# A nanobody against a Bacillus JAB domain-containing protein

The target was a JAB domain-containing protein from Bacillus.

Target sequence: MNEMFLTMNLNVHTEMIQAGLRNLPNEICGFLSGRNNSITTWTEMKNISSNHNTFFIHKETVEEALISIEKMSEEVIALAHSHPKTNPRPSYLDLRNHPNPTVKMVIVSFKYKNPILKCYDINKLTYKEISIFVNK

Starting nanobody, numbered sequentially rather than by an antibody scheme: EVQLAESGGGLVEPGGSLRLSCAASGRTINYFDLGWGRQAPGKQRELVATIGTDGDTNYVDSVKGRFTISRDNAKNTVYLQMNSLKPEDTAVYYCNAKLTFIKDDDGQSWGQGTQVTVSS

This is the structural model for those sequences.
């Protein structure tokens, strides 16, 4: 058994997958939050000038999402984004742009018929996969 | 928006010490890289010490070994311990917070400043 792993509520997983599907071919991004490595909330940050393979998020949208999470007395566990056409491995740009070493990176890939979700611990330009389990 | 309020400045003799505090409100500091900048009269503001969300610290050469930045996320506060003060440290000191989820300078907030005067 891994010493470190995350859990995610099924409703959170469902909400994130549905958001990803609705926005294809564009990427989505958002925060996964909760307590004690248990993810209980998905907070979507909607792109305003997205195209497929890229996204752009205003400062105000990020701040509103963080304030919402703080009001729920939760903490950001992971920053999540989607790969509409590629596998769920971090790209160089994903690694370079990962903004905070204390949060995980979650990637959901829509390359295959069934979406694949992976979680990573990011250290500068390197990454290590972390187990993540969806609770029913 | 995070609001930053500095305190602890004052007049001190060369070789003395001061401890600056910066109380944050409106937002938790948990997701901010924090820092202290200073601005002497007629000069541009310069960051002299920074501390990341993971506790990693960086200092400009002129203050290394003399200044120590620290953060206490539970108290929503960042500190600057200044030892072996020199007249050239005389400046207004500003607390800085940069939201880590935003890549450009639009995520920065600065306090109103606290005066530090080191005089012979």
């Amino acid at each position: 058994m891994n010493e470190m792993f995350l859990t995610m509520n099924l409703n959170v997983h469902t909400e994130m997958i549905q958001a990803g599907l609705r926005n294809l071919p564009n990427e989505i991004c958002g925060f996964l939050s909760g307590r004690n490595n248990s993810i209980t909330t998905w907070t979507e940050m909607k792109n305003i000038s997205s195209n497929h393979n890229t996204f752009f998020i205003h400062k105000e949208t990020v701040e509103e999402a963080l304030i919402s999470i703080e009001k729920m007395s939760e903490e950001v566990i992971a920053l999540a984004h989607s790969h509409p056409k590629t596998n769920p491995r971090p790209s160089y740009l994903d690694l370079r742009n990962h903004p905070n070493p204390t949060v995980k990176m979650v990637i959901v890939s829509f390359k295959y018929k069934n979406p694949i979700l992976k979680c990573y611990d990011i250290n500068k330009l390197t990454y290590k996969e972390i187990s993540i389990f969806v609770n029913k | 928006e995070v609001q930053l309020a500095e305190s602890g400045g004052g007049l001190v003799e060369p070789g003395g010490s001061l401890r600056l505090s910066c109380a944050a409100s409106g937002r938790t500091i948990n997701y901010f890289d924090l820092g202290w900048g200073r601005q002497a009269p007629g000069k541009q503001r310069e960051l002299v010490a920074t501390i990341g969300t993971d506790g990693d610290t960086n200092y400009v050469d002129s203050v290394k070994g003399r200044f120590t930045i620290s953060r206490d996320n539970a108290k929503n506060t960042v500190y600057l311990q200044m030892n072996s003060l020199k007249p050239e440290d005389t400046a207004v000191y500003y607390c800085n917070a940069k939201l880590t989820f935003i890549k450009d300078d639009d995520g920065q907030s600065w306090g109103q400043g606290t005066q530090v005067t080191v005089s012979s």

Every structure and outcome here came from computational prediction, and none was measured in an assay.

## CDR1 and CDR3 along the target's helices

With R27V+L99W, the binder was predicted to rank far below the reference, which at this point was the starting design. In CDR1, Arg27 had rested on the target's Ile67 and formed a salt bridge with Glu70, while Leu99 in CDR3 had touched Leu66 on the same helix. The variant had no reliable bound arrangement. Valine cannot pair with a carboxylate, and tryptophan may have been too bulky, but we could not tell which mattered.

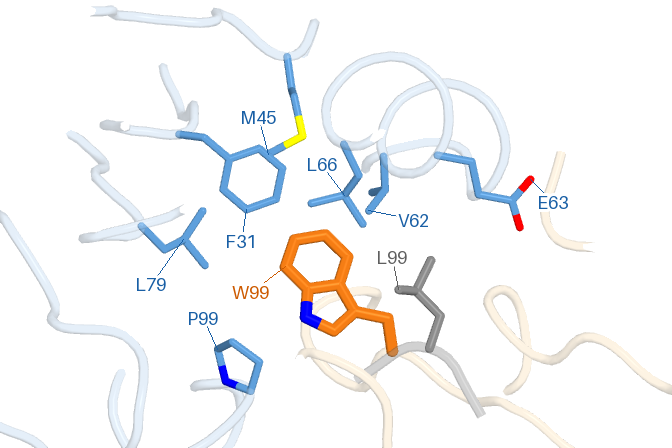
L99W is shown near the target's Val62, Glu63 and Leu66, with the old side chain in gray, the new one in orange and target residues in blue. Throughout, dashed lines are the polar contacts of just the one model drawn; a bond that most other predictions lack is treated as absent in the text.

When Y31A was made, predicted binding was far poorer. The binder's Tyr31, in CDR1, had lain against the target's Leu66 and Val76 and hydrogen-bonded to the Val76 backbone. With alanine there, no dependable complex emerged. Because this was a single mutation, it suggested that the tyrosine was an anchor, spanning a helix and a strand in a way that a methyl group could not.

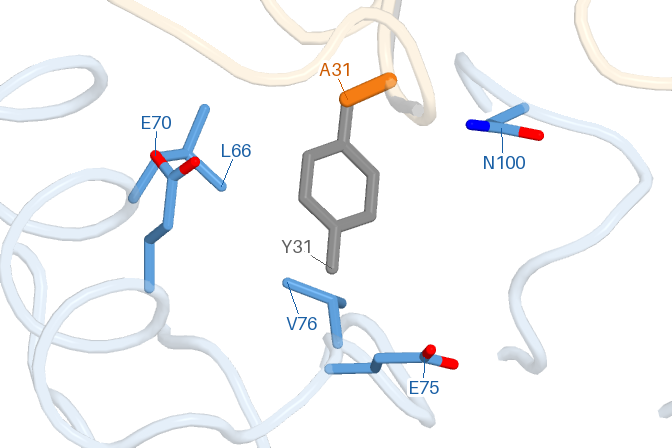
Y31A is shown with the target's Leu66, Glu70, Glu75 and Val76.

Now consider K103L, which left expected binding about where it was. Lys103 in CDR3 had leaned on the target's Asn97, and leucine did the same. The positive charge apparently added little to that contact. With nothing gained, the reference kept its lysine.

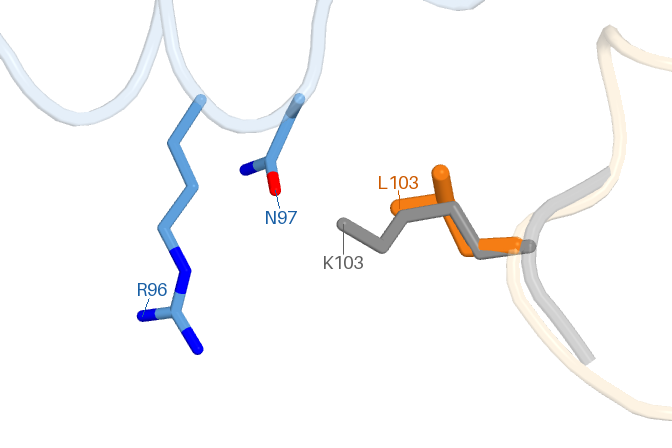
K103L is shown beside the target's Arg96 and Asn97.

For T28I, the prediction was impaired binding. Thr28 in CDR1 had sat against the target's Glu70, whereas isoleucine lay against Leu66 and Ile67. That sounds like a good hydrophobic match, but other contacts changed with it. The binder's Arg27 still touched Glu70 but lost the salt bridge, and Thr53 in CDR2 let go of the target's Asn100. New contacts from the binder's Glu1 to Glu63 and from its Leu99 to Val62 did not compensate. The larger side chain may have shifted the whole nanobody, and the mutation was dropped.

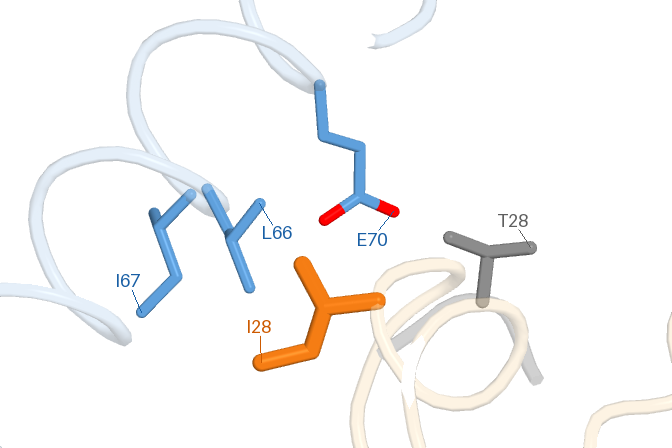
T28I is shown with the target's Leu66, Ile67 and Glu70.

## CDR2, CDR3 and the surface around the target's Asn100

With T100S+G107H, both in CDR3, the binder was predicted to rank alongside the reference. Serine preserved the packing and hydrogen bond that Thr100 had made with the target's Asn100, so the threonine methyl seemed dispensable. Histidine reached the target's Lys59, which Gly107 had only grazed. Meanwhile the binder's Lys103 picked up the target's Pro99, and Asp106 lost its backbone hydrogen bond to Lys59. The exchange looked roughly even, and neither mutation was kept.

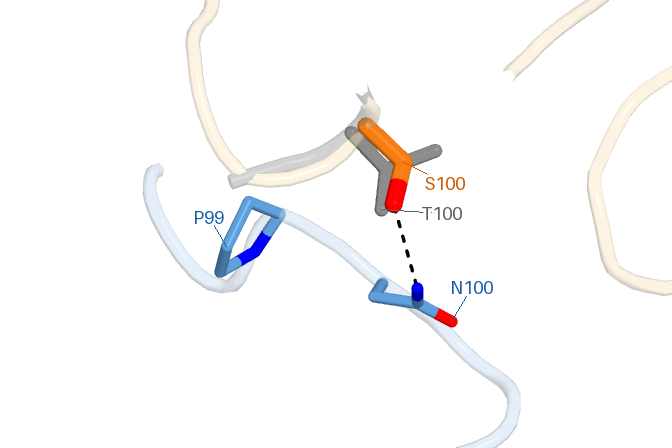
T100S is shown next to the target's Pro99 and Asn100.

When F101N was introduced, binding was expected to be far poorer. Phe101 in CDR3 had nestled among the target's Phe31, Val62, Leu66, Pro99 and Val103, a thoroughly nonpolar pocket. With asparagine, the binder found no convincing position on the target. A small amide would fill that space poorly and have few hydrogen-bond partners there, so the phenyl ring looked like another anchor.

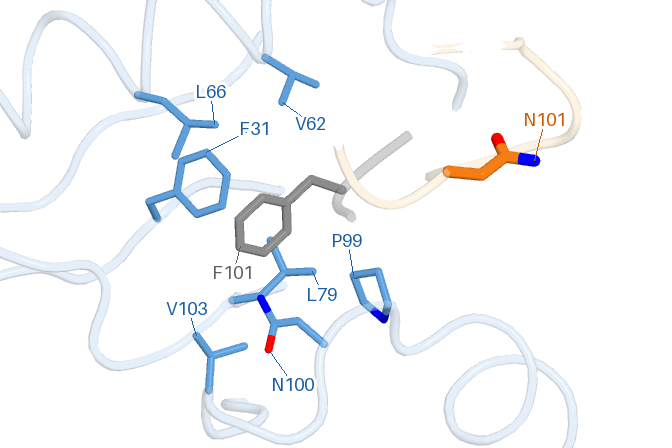
F101N is overlaid on the earlier design's pose, among the target's Phe31, Val62, Leu66, Pro99 and Val103.

Next consider Y31A+I102D, which greatly worsened predicted binding and gave no trustworthy complex. Along with the tyrosine's hold on the target's Leu66 and Val76, it removed Ile102, a CDR3 residue that had lain against Lys59 and Val62. Aspartate might pair with a lysine, though it is a poor neighbor for valine. Since Y31A alone had already been so damaging, we learned little about the aspartate.

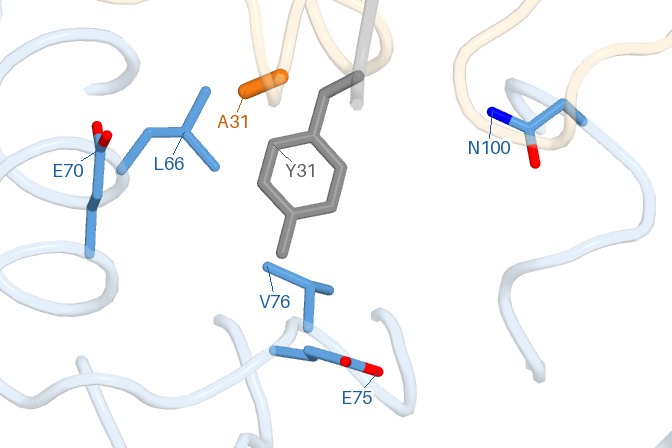
Y31A from this pair is shown near the target's Leu66, Glu70, Glu75 and Val76.

The computed result for T53K was impaired binding. Thr53 in CDR2 had both touched and hydrogen-bonded to the target's Asn100. Lysine kept the touch, but its hydrogen bond went to Thr102, farther along the target loop, and the binder's Asp54 came away from Pro101. A short hydroxyl side chain probably let CDR2 sit closer to this loop than a long, flexible one did. Threonine stayed.

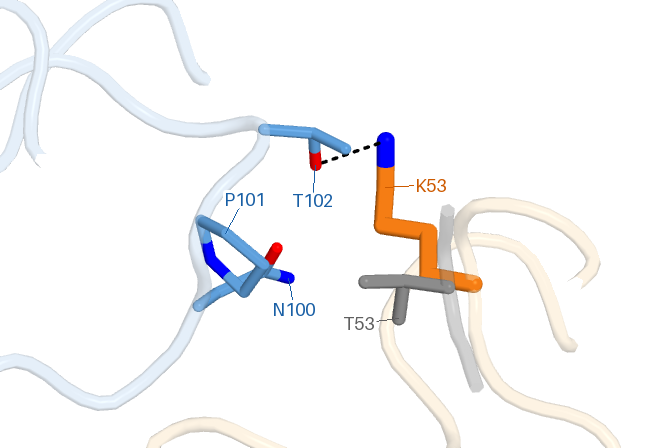
T53K is shown against the target's Asn100, Pro101 and Thr102.

With T53P+F101L, the binder was predicted to rank far below the reference, and its placement was uncertain. Proline removed the hydroxyl available for bonding to the target's Asn100 and restricted the CDR2 backbone. Leucine remained hydrophobic but lacked the broad, flat ring that had filled the pocket by the target's Phe31. Either change could have been responsible.

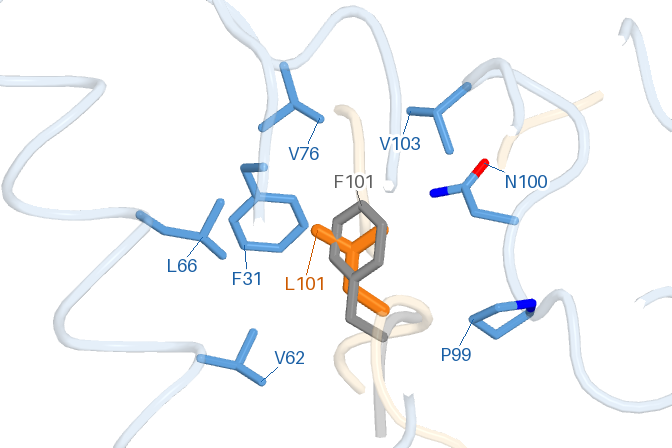
F101L is shown among the target's Phe31, Val62, Leu66, Pro99 and Val103.

When R27Y+F101V was made, modelled binding was poorer, although a complex still formed. Tyr27 gave up the salt bridge to the target's Glu70, stayed on Ile67, and packed and hydrogen-bonded with Glu63. Val101 reached only the target's Phe31, leaving much of the pocket untouched. Elsewhere, the binder's Thr28 gained a backbone hydrogen bond to Glu70 and Leu99 met Val62, while Lys103 and Asp106 lost their links to Asn97 and Lys59.

An underfilled pocket was a plausible cause, but the mutations were not separated. Nor did the contacts explain why this pair suffered less than the one containing leucine. The reference was unchanged.

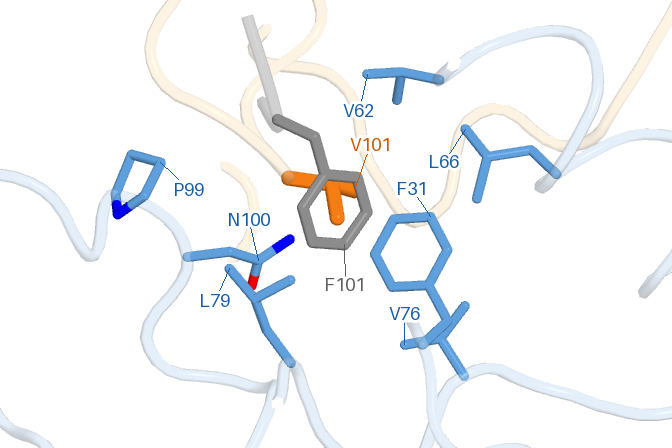
F101V is shown with the target's Phe31, Val62, Leu66, Val76 and Pro99.

## The rim near the target's Lys59 and Asn97, and the neighboring loops

Consider G107S, which made little difference to predicted binding. Like glycine, serine at this CDR3 position only brushed the target's Lys59. The binder's Lys103 slipped off Asn97 at no evident cost. Both positions seemed peripheral, and the serine was not adopted.

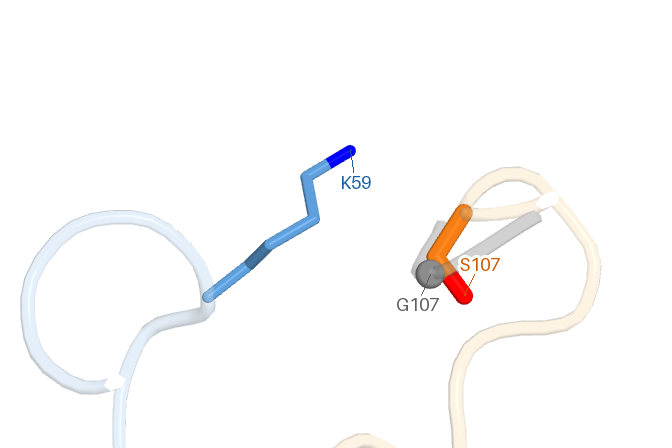
G107S is shown near the target's Lys59.

For Y31H+D54F, the prediction was severely impaired binding, with no well-defined complex. Histidine kept a ring at binder position 31, but a smaller, more polar one that might not span the target's Leu66 and Val76. In CDR2, phenylalanine replaced the aspartate that had rested on the target's Pro101. Aromatic rings often sit well on proline, but any such benefit was invisible here. The result fitted a need for Tyr31 without isolating it.

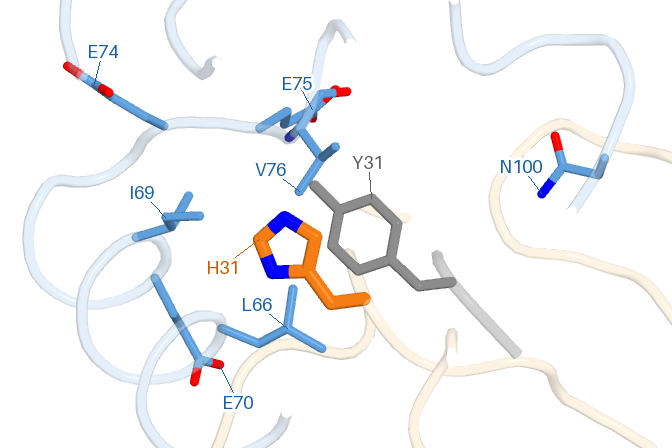
Y31H is shown with the target's Leu66, Glu70, Glu75 and Val76.

With D106T+G107S, the binder was expected to rank level with the reference. Thr106 retained the backbone hydrogen bond that Asp106 had made with the target's Lys59, and Ser107 again made only glancing contact. A bond through the main chain can survive a change of side chain, which probably explained why the negative charge was not missed. This pair was also left behind.

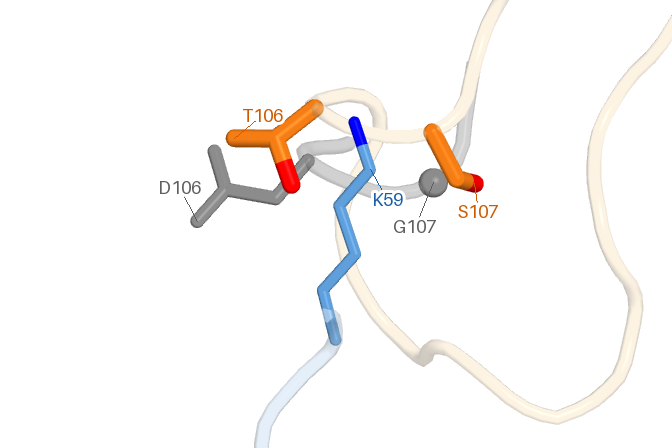
D106T+G107S is shown beside the target's Lys59.

When K103D was made, predicted binding was comparable. Lysine had touched the target's Asn97, whereas aspartate had no persistent partner. Positive, hydrophobic and negative side chains had now performed alike at binder position 103, suggesting that it contributed little. The starting design remained the reference.

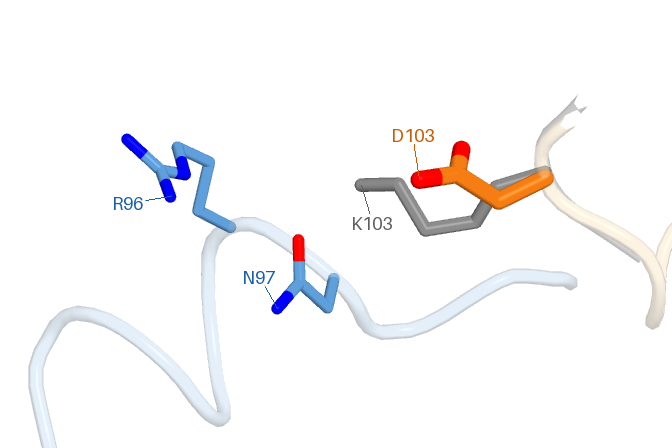
K103D is shown near the target's Arg96 and Asn97.

## The helix face from Lys59 to Glu70 and the adjacent strand

Now consider L99N, which improved predicted binding. Leu99 in CDR3 had packed against the target's Leu66, and asparagine hardly reached it. The gains appeared next door: the binder's Thr100 met the target's Pro99, Phe101 traded Val62 for Val76, and Ile102 added Glu63. Easing the contact at position 99 may have let CDR3 settle differently, a reading consistent with the poor showing of the earlier tryptophan-containing pair. This variant became the reference.

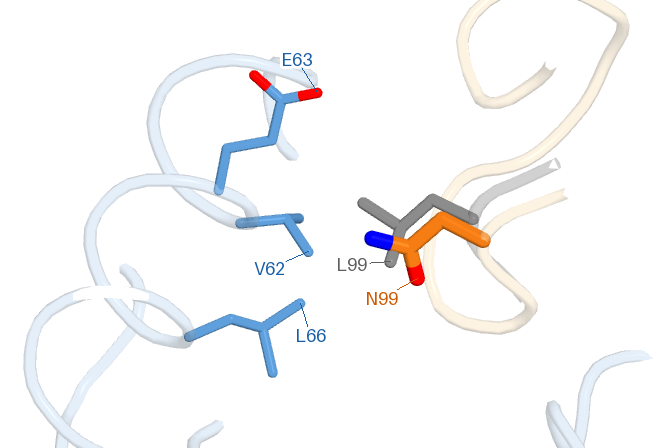
L99N is shown with the target's Val62, Glu63 and Leu66.

The computed result for F101W, made on that new reference, was greatly impaired binding. Tryptophan kept all of phenylalanine's target partners and added Val62 and Leu79. However, the binder's Thr100 lost the target's Pro99, and Asp106 lost its backbone hydrogen bond to Lys59. The larger ring may have fitted only by displacing the rest of the loop. Touching more of the pocket had not made a better design, and phenylalanine stayed.

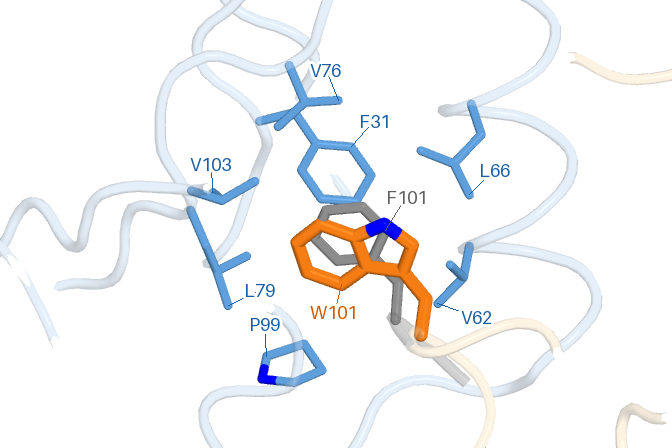
F101W is shown among the target's Phe31, Val62, Leu66, Val76, Leu79, Pro99 and Val103.

With N30Y+I102L, the binder was predicted to rank above the reference. Asn30 in CDR1 had made no lasting contact, but tyrosine lay against the target's Glu75 and hydrogen-bonded to the Val76 backbone. The binder's Tyr31 gave up its own packing and hydrogen bond at Val76, and Arg27 lost its salt bridge to Glu70. In CDR3, Leu102 kept isoleucine's partners, Lys59, Val62 and Glu63.

The new tyrosine was the more visible change, and its long ring and hydroxyl seemed well suited to reaching the strand. Still, a subtler fit by leucine could also have contributed. Both mutations were carried forward.

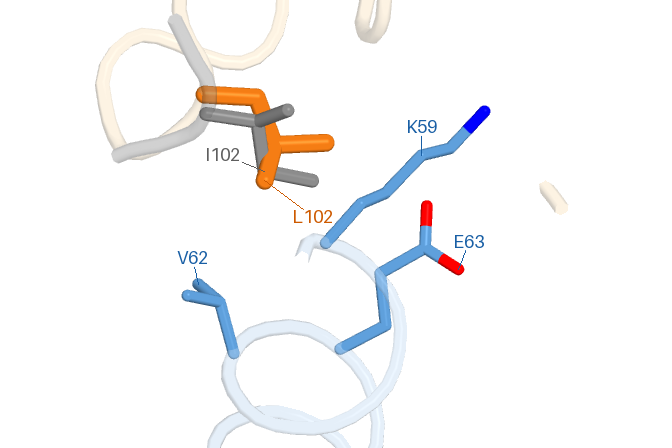
I102L is shown against the target's Lys59, Val62 and Glu63.

When T28P was added, expected binding was better. In the reference, Thr28 had packed on the target's Glu70 and made a backbone hydrogen bond with it. Proline kept the packing and lost that bond, while the binder's Arg27 regained its salt bridge to Glu70. A compact, rigid residue may have steadied CDR1 without drawing it toward Leu66 and Ile67, as isoleucine had. The proline was kept.

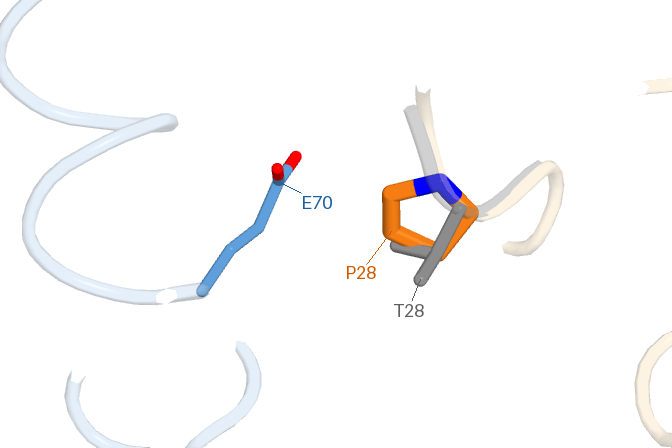
T28P is shown beside the target's Glu70.

## The complex as a whole

The best design overall carried T28P+N30Y+L99N+I102L. It was predicted to bind far better than the starting nanobody, and its interface was modelled with confidence.

Final sequence: EVQLAESGGGLVEPGGSLRLSCAASGRPIYYFDLGWGRQAPGKQRELVATIGTDGDTNYVDSVKGRFTISRDNAKNTVYLQMNSLKPEDTAVYYCNAKNTFLKDDDGQSWGQGTQVTVSS

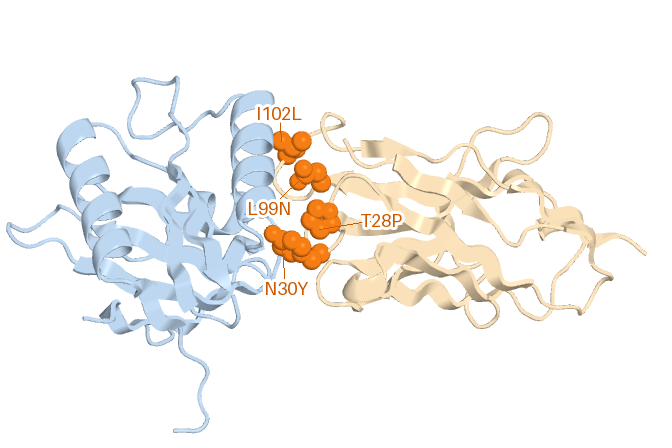
The whole final complex is shown with the target in pale blue, the binder in pale orange and the side chains that differ from the start as orange spheres.

So what did this target want from a binder? Above all, the predictions favored phenylalanine at binder position 101, in the pocket lined by the target's Phe31, Leu66, Val76, Pro99 and Val103, and tyrosine at binder position 31, against Leu66. Around those anchors, they favored Tyr30 reaching the target's Glu75 and Val76 backbone together with an aliphatic Leu102 along Lys59, Val62 and Glu63, although those two were only tested as a pair.

At the target's Glu70, the preferred arrangement was a compact Pro28 beside a salt-bridging Arg27. At the target's Asn100, it was short hydroxyl side chains: threonine at binder position 53, and threonine or serine at 100. Binder position 99 did better with asparagine than leucine, while 103, 106 and 107 tolerated the changes tried without benefit.

The predictions argued against stripping the ring from binder position 31, putting a small polar residue or a tryptophan at 101, and placing lysine at 53 or isoleucine at 28. They favored side chains that fitted their own site while leaving the neighboring loops seated on the target.